# Reading the interface between a nanobody and an ArsR/SmtB regulator

The starting design was a nanobody set against an ArsR/SmtB family metalloregulator transcription factor, which it met with CDR3, part of CDR2 and one face of its framework. All structures and outcomes here are computational predictions, and none has been tested in the laboratory.

Target sequence: MENVKILKALAHPTRLHILSLLKSPAQSFTACNNLDKDAVGICVQEMTIVLNISQSTTSQHLSILHDAGLLTSTKIGKYTYFKRNETIIQQFADFVSKEI

Starting nanobody: QVQLQESGGGLVQAGGSLRLSCAASGRPISDFVMGWFRKAPGKEREFVAAIESSGDTTYYADSVKGRFAFSRDNAKNTVYLQMNSLKPEDTAVYYCVAFDFSGATDDNYNIKMYWGQGTQVTVSS

A model of the two together, with the target as the first chain:
């Protein structure tokens, strides 16, 4: 059941922090660039700066969240950009409310 | 400093086809990763397709893969989005986008993004 995979993905303070930061990308990520962060999302490099951890660790956290379906990804050029998957997040919230 | 002008939008029946064009001026399209985004009523802008600045490598959103084909004509400084098997869910304003990665390095996020004004695509059932 995919809900167990989601629970495992959420069971880390850094991954919860990533999801929180991605609620308001333009406010949370102020690195110098002209990208429309709400439309495009946030790349590994920009997330690494805000989290202040290694890029490899950041990439691992993003991959875990993405594999659980909590994030969607888009490749543009050599960069991969991540956004919240609000549909899956809402479905999981409904599951928690009704079944736990 | 690139200006993008979309054309080719309109009203089409479900199952039909349209070809969108995006003509660039000011700079050659070979300087950019070119892309298409769309905005449907009540939804955020979403990625549709991108084409690399060199070669013909294209990327598509899952919702359009197999139905849309993105191409580039450097001589005309124009990109095209061929949209086939259109569905009512494809109804949106479609935006041409140019991504300038020339200022980007591993440690530098100076990426610039240029938007066209958009063209309306309406797919009726």
């Amino acid at each position: 059941m995919e809900n167990v995979k989601i629970l495992k993905a959420l069971a880390h303070p850094t991954r919860l922090h990533i999801l929180s930061l991605l609620k308001s990308p333009a406010q949370s990520f102020t690195a110098c660039n002209n990208l429309d962060k709400d439309a495009v999302g946030i790349c590994v490099q920009e997330m690494t700066i805000v989290l202040n951890i290694s890029q490899s660790t950041t990439s691992q956290h993003l991959s875990i969240l993405h594999d659980a379906g909590l994030l969607t990804s888009t490749k543009i050029g050599k960069y991969t950009y991540f956004k919240r998957n609000e549909t899956i997040i809402q479905q999981f919230a409904d599951f928690v409310s009704k079944e736990i | 400093q690139v200006q993008l002008q979309e054309s080719g939008g309109g009203l089409v029946q479900a199952g039909g086809s349209l070809r969108l064009s995006c003509a660039a001026s000011g700079r050659p399209i070979s300087d950019f990763v070119m892309g298409w985004f769309r905005k449907a009523p009540g939804k955020e802008r979403e990625f549709v397709a991108a084409i690399e600045s060199s070669g013909d490598t294209t990327y598509y959103a899952d919702s359009v893969k197999g139905r849309f084909a993105f191409s580039r004509d450097n001589a005309k400084n124009t990109v095209y989005l061929q949209m086939n098997s259109l569905k009512p869910e494809d109804t949106a304003v479609y935006y041409c986008v140019a991504f300038d990665f020339s200022g980007a390095t591993d440690d530098n996020y100076n990426i610039k993004m240029y938007w066209g004004q958009g063209t309306q695509v309406t797919v009726s059932s």

Residues are numbered sequentially along each chain, without an antibody numbering scheme, and every substitution is in the binder.

The binder's framework residues F37 and W115 rested on a short target helix at A39, with F37 also reaching V40. Binder R45 formed a salt bridge with target D36, while binder F47 and Y59 lay along the target strand from T74 to I76. CDR3 spread across target L35, I76, Y79 and their surroundings. Each mutant was compared with the working design, the best one found up to that point.

## CDR3 and the surface around target L35 and I76

The first mutant combined F101L with I111R, and the predicted effect was strongly negative. Binder F101 had lain against target I76, G77 and Y79, while I111 had touched L35 and Y79 and shared a backbone hydrogen bond with N34. The mutant could not be placed reliably on the target. A smaller side chain at 101 or a charge beside L35 might each have been responsible.

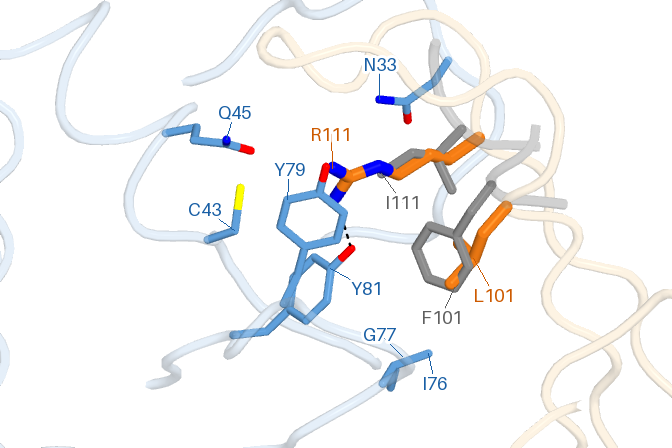
Binder substitutions F101L and I111R near target I76, G77 and Y79, with old side chains in gray, new ones in orange and target residues in blue. Dashes in these pictures mark polar contacts in a single prediction; the text follows the consensus of the predictions, so the two can differ.

F99I together with M113D also had a large negative predicted effect. Binder F99 had spanned target L35 and I76, and M113 had covered L35, D36 and V40. No dependable binding mode remained. Aspartate at 113 would bring a negative charge close to both hydrophobic residues and the acidic D36, a plausible liability that this pair could not isolate.

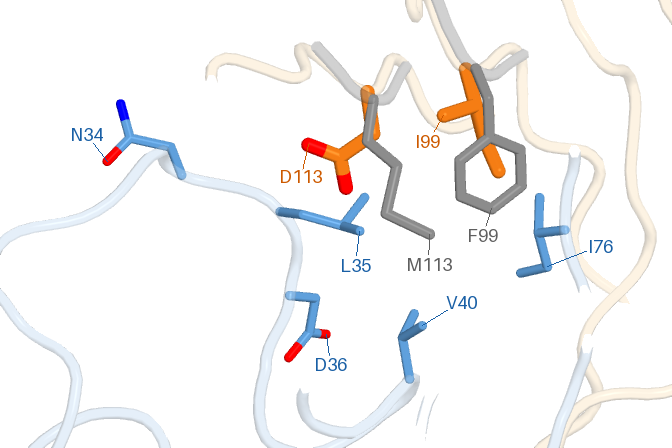
F99I and M113D with target N34, L35, D36, V40 and I76.

For F99I alone, the predicted effect was again strongly negative. The position of the nanobody became uncertain, so this substitution was enough to unsettle the model. Isoleucine is hydrophobic, but it is shorter than phenylalanine and branches near the backbone, which may have kept it from bridging target L35 and I76.

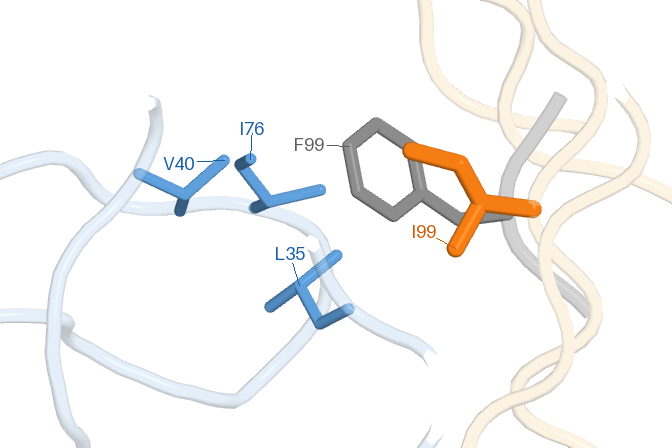
F99I beside target L35, V40 and I76.

## The flanks at target K75 and E46

Pairing Y59F with Y109E produced a negative predicted effect. Binder F59 kept the tyrosine's contact with target K75. The larger visible change was at 109, where tyrosine had reached target C43, E46 and I49 and glutamate met only C32. Trading a broad ring for an acid near E46 was the likelier cost, although the missing hydroxyl at 59 could have contributed.

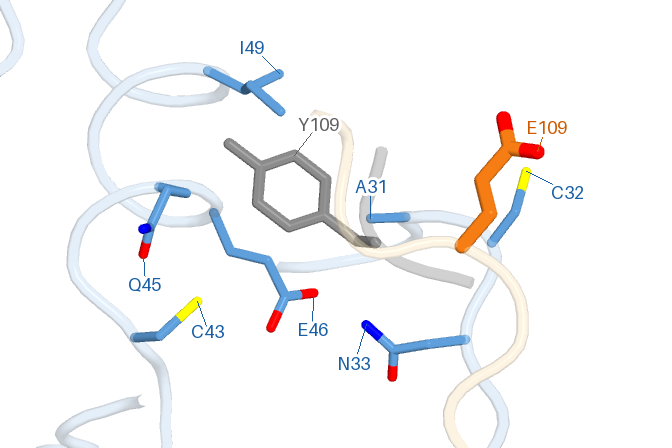
Y109E among target A31, C32, C43, E46 and I49.

## The center of CDR3 and the target's G77–K78 turn

The predicted effect of F99W was sharply negative. In place of phenylalanine's contacts with target L35 and I76, the model offered no trustworthy arrangement. Tryptophan is aromatic too, so the site appeared to select for size and shape as well as chemistry.

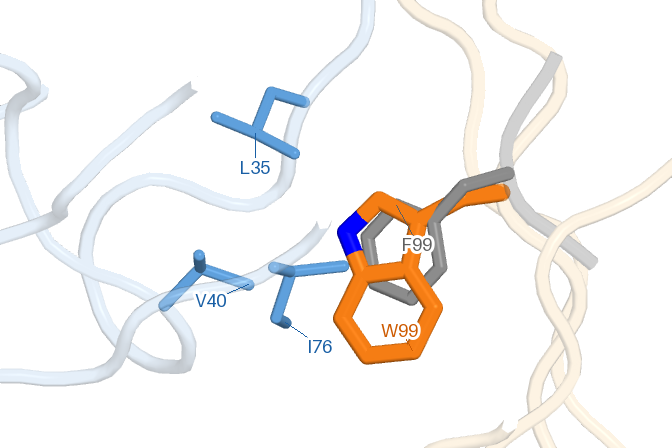
F99W with target L35, V40 and I76.

F101Q and K112P came next, with a negative predicted effect. Binder Q101 made hydrogen bonds to the backbone of target I76 and K78, and P112 only grazed N34, as the lysine had. Next door, however, binder I111 lost its backbone hydrogen bond to N34 and its contact with L35. Proline restricts the backbone and may have displaced this stretch, offsetting anything the glutamine gained.

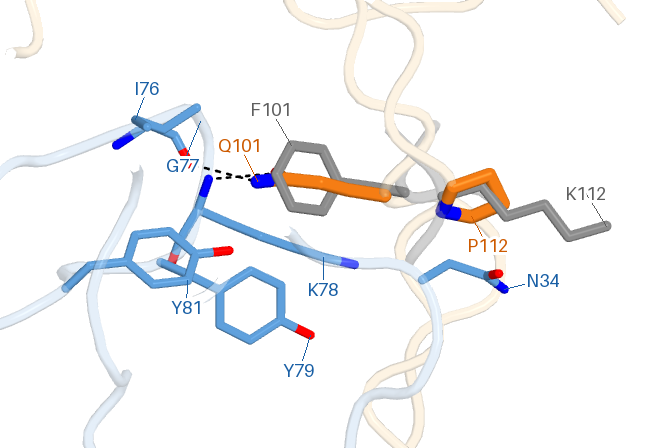
F101Q and K112P with target N34 and the I76–Y79 segment.

With F101E and N108F, the predicted effect was positive, and this mutant became the working design. Binder E101 lay against target G77 and K78 and hydrogen-bonded to the K78 backbone. An acid is a reasonable partner for a turn that carries a lysine, though no salt bridge was seen. Position 108 stayed peripheral, brushing target I49 instead of Y79.

The loop also resettled. The backbone hydrogen bond to target N34 passed from binder I111 to M113, and I111 left L35. Binder K112 gained contact with N34, and binder V33 with G77. Neither substitution was tried alone, so the improvement belonged to the pair.

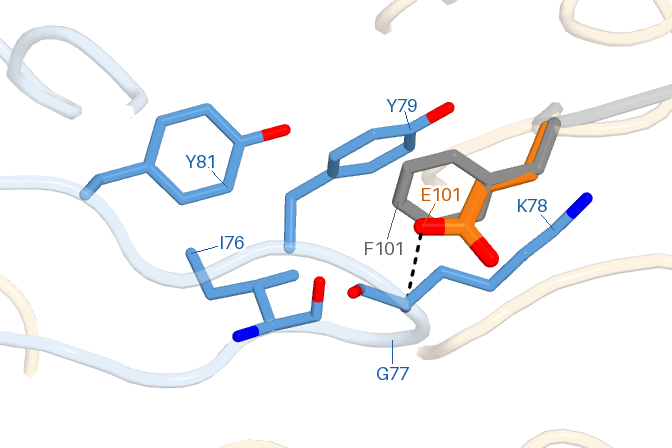
F101E at the target turn formed by I76, G77, K78 and Y79.

On this new background, F99M had a strongly negative predicted effect. Binder F99 now touched target V40 as well as L35 and I76, and with methionine there the complex could not be modelled with any certainty. Branched, larger and flexible replacements had all fared badly, suggesting a close fit around the phenyl ring.

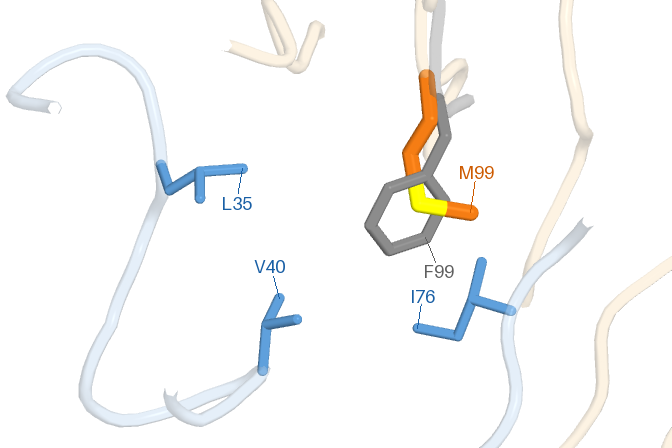
F99M next to target L35, V40 and I76.

A104M was negative in its predicted effect. Alanine had sat against target Y79, whereas methionine found no consistent partner. The pose shifted too: binder F108 picked up target A31 and C32, but Y59 lost K75, and Y109 lost C32 and E46. The longer side chain may have been hard to accommodate in the existing arrangement.

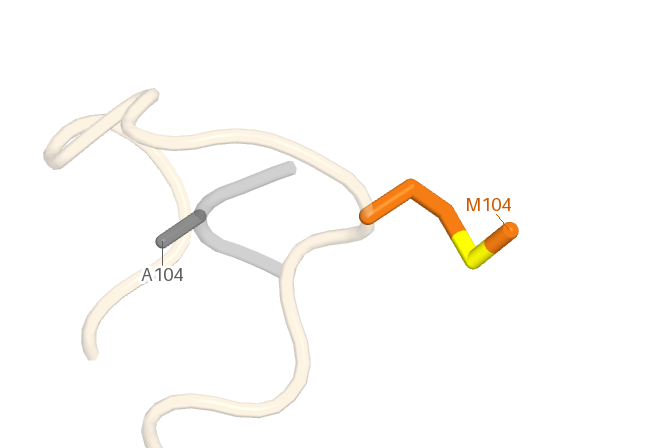
A104M, with the old binder laid onto the new pose and no target residue near enough to be drawn.

## CDR1 and CDR2 along the target strand

Y59R had a positive predicted effect and was carried into the working design. Arginine kept the contact with target K75, and elsewhere binder E101 gained one with Y79. The substitution also put two positive charges close together, which would ordinarily be unfavorable. A small adjustment of the pose may have helped, but the local contacts did not explain the gain.

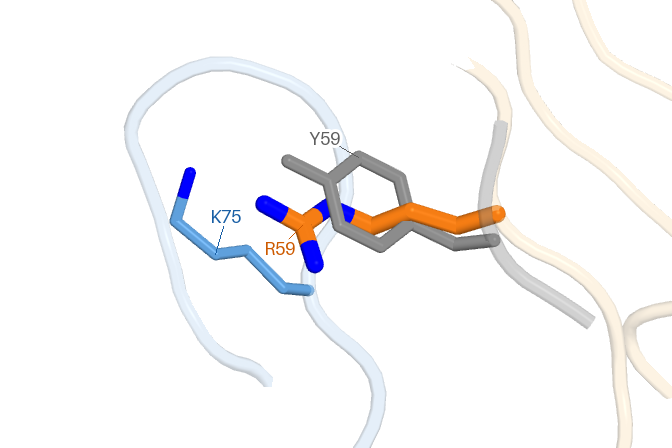
Y59R alongside target K75.

When E52M was combined with R59K, the predicted effect was heavily negative. Binder M52 made firmer contact with target G77 than the glutamate had, while K59 scarcely reached K75. Retaining a positive charge at 59 was therefore not enough in this mutant. Either the weaker contact there or the loss of the acid at 52 could have mattered.

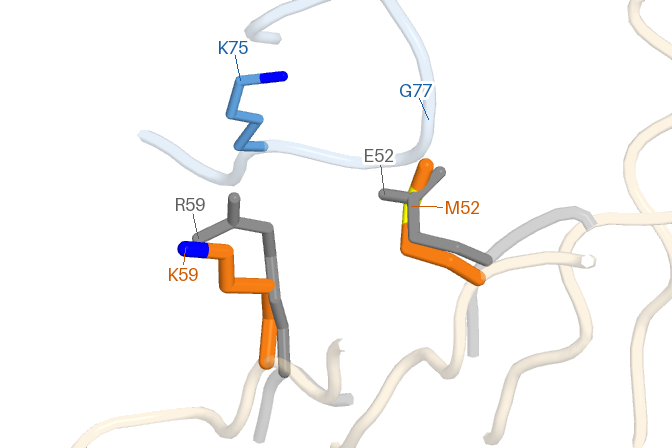
E52M and R59K near target K75 and G77.

The mutant carrying V33I and R59I showed a negative predicted effect. Binder I33 added target I76 to the existing contact with G77, and I59 still touched K75, but framework F37 lost its own contact with I76. The larger residue at 33 may simply have taken I76 from a neighbor, although the removal of arginine could not be ruled out as the cause.

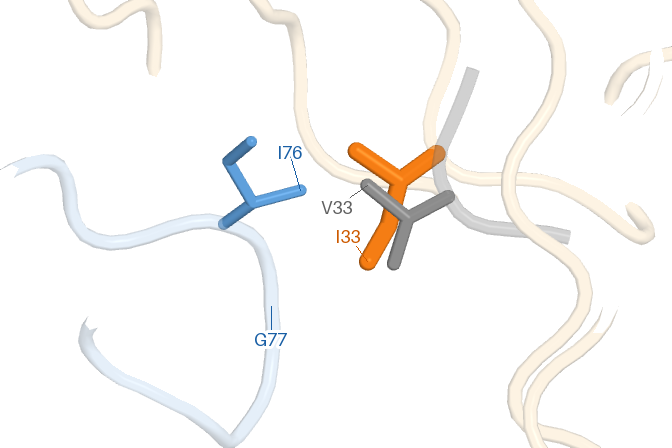
V33I against target I76 and G77.

## CDR3 between target C32 and Y79

For E52K with Y109L, the predicted effect was negative. Binder K52 lost even the faint contact with target G77. Where Y109 had covered target C32, C43 and E46, leucine met only A31, and binder E101 also let go of Y79. Leucine seemed to lack the tyrosine's reach, though the charge reversal at 52 clouded that reading.

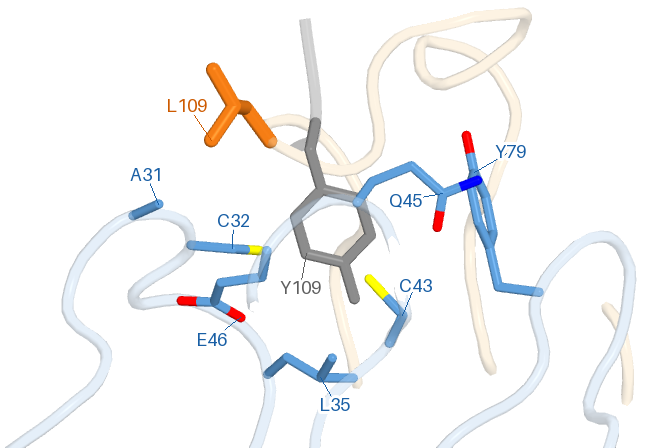
Y109L with target A31, C32, C43 and E46.

A negative predicted effect also followed I111P. Isoleucine had rested on target Y79, and proline turned instead to C32 and L35. Those new contacts evidently did not compensate, perhaps because Y79 was the more useful partner or because proline constrained the loop.

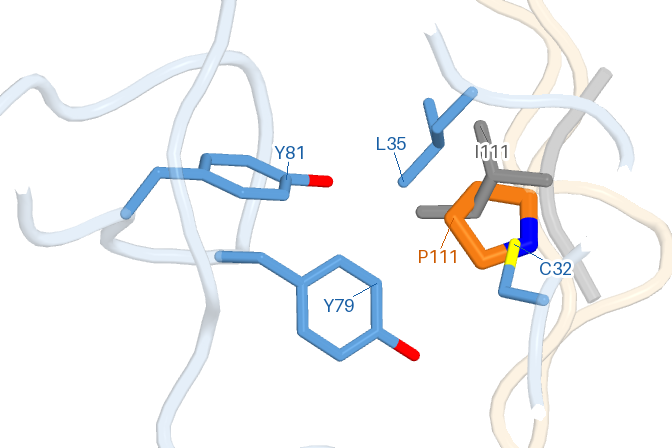
I111P among target C32, L35, Y79 and Y81.

R59Y, which restored the original tyrosine, was paired with Y109E, and the predicted effect came out negative. Binder Y59 still met target K75, but E109 exchanged C32, C43 and E46 for A31. Binder F108 gained C32, while E101 lost Y79. Because the mutant undid an earlier improvement, the decline could not be assigned to the glutamate alone.

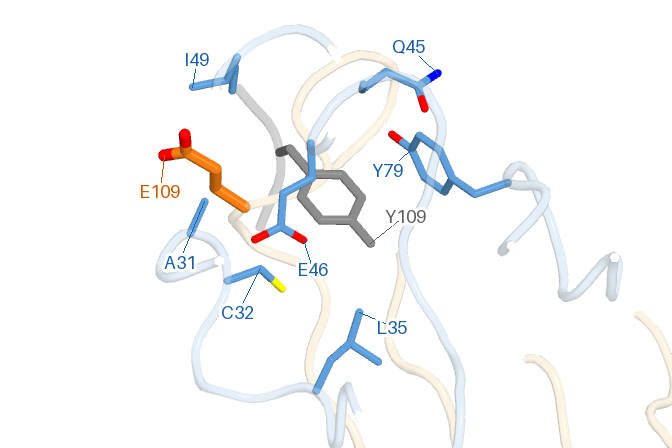
Y109E near target A31, C32, E46 and Y79.

A104M was tried again, now with R59 present, and its predicted effect remained negative. This time methionine kept alanine's contact with target Y79, so the contacts gave no clear reason. The two results together suggested a preference for the smaller side chain.

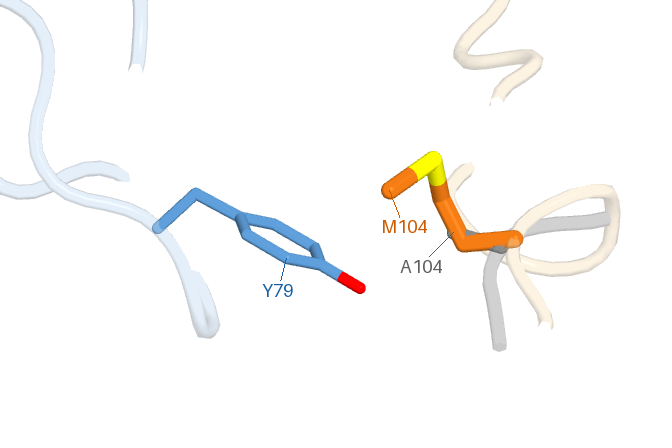
A104M beside target Y79.

## What this target asks of a binder

The best design overall carried Y59R, F101E and N108F. Its interface was modelled with confidence, and the combined predicted effect relative to the start was strongly positive.

Final nanobody: QVQLQESGGGLVQAGGSLRLSCAASGRPISDFVMGWFRKAPGKEREFVAAIESSGDTTRYADSVKGRFAFSRDNAKNTVYLQMNSLKPEDTAVYYCVAFDESGATDDFYNIKMYWGQGTQVTVSS

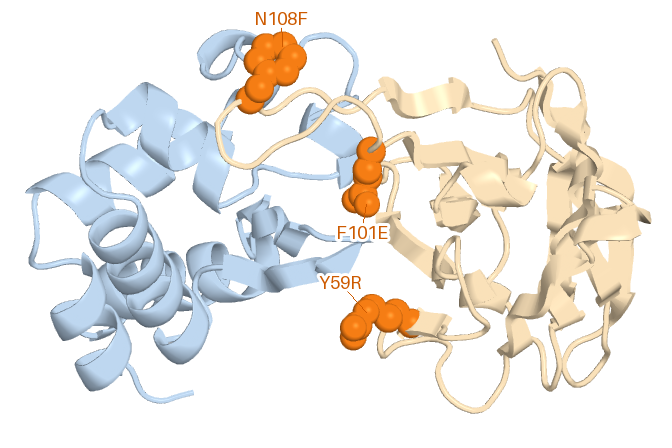
The whole final complex, with the target in pale blue, the binder in pale orange and side chains that differ from the start as orange spheres.

The predictions favor a hydrophobic center over target L35, V40 and I76, with phenylalanine at binder 99. Binder M113 adjoined it and hydrogen-bonded through its backbone to target N34. Framework F37, F47 and W115 extended the contact, and R45 paired with target D36, although these framework positions were never varied.

Around that center, the predictions favor glutamate at binder 101 facing the target's G77–K78 turn, tested only together with F108. They also favor arginine at 59 beside target K75, despite the like charges, and alanine at 104 and isoleucine at 111 against target Y79. Tyrosine at 109 gave the broadest coverage of target C32, C43 and E46, though it was only ever replaced alongside another substitution.

The clearest things to avoid are isoleucine, tryptophan or methionine at binder 99, methionine at 104 and proline at 111. Evidence against a charge at 111, an acid at 109 or 113, proline at 112 and changes at 33 or 52 is weaker, because it came from paired substitutions. A new contact did not by itself signal a better design, since several mutants gained one while losing others nearby.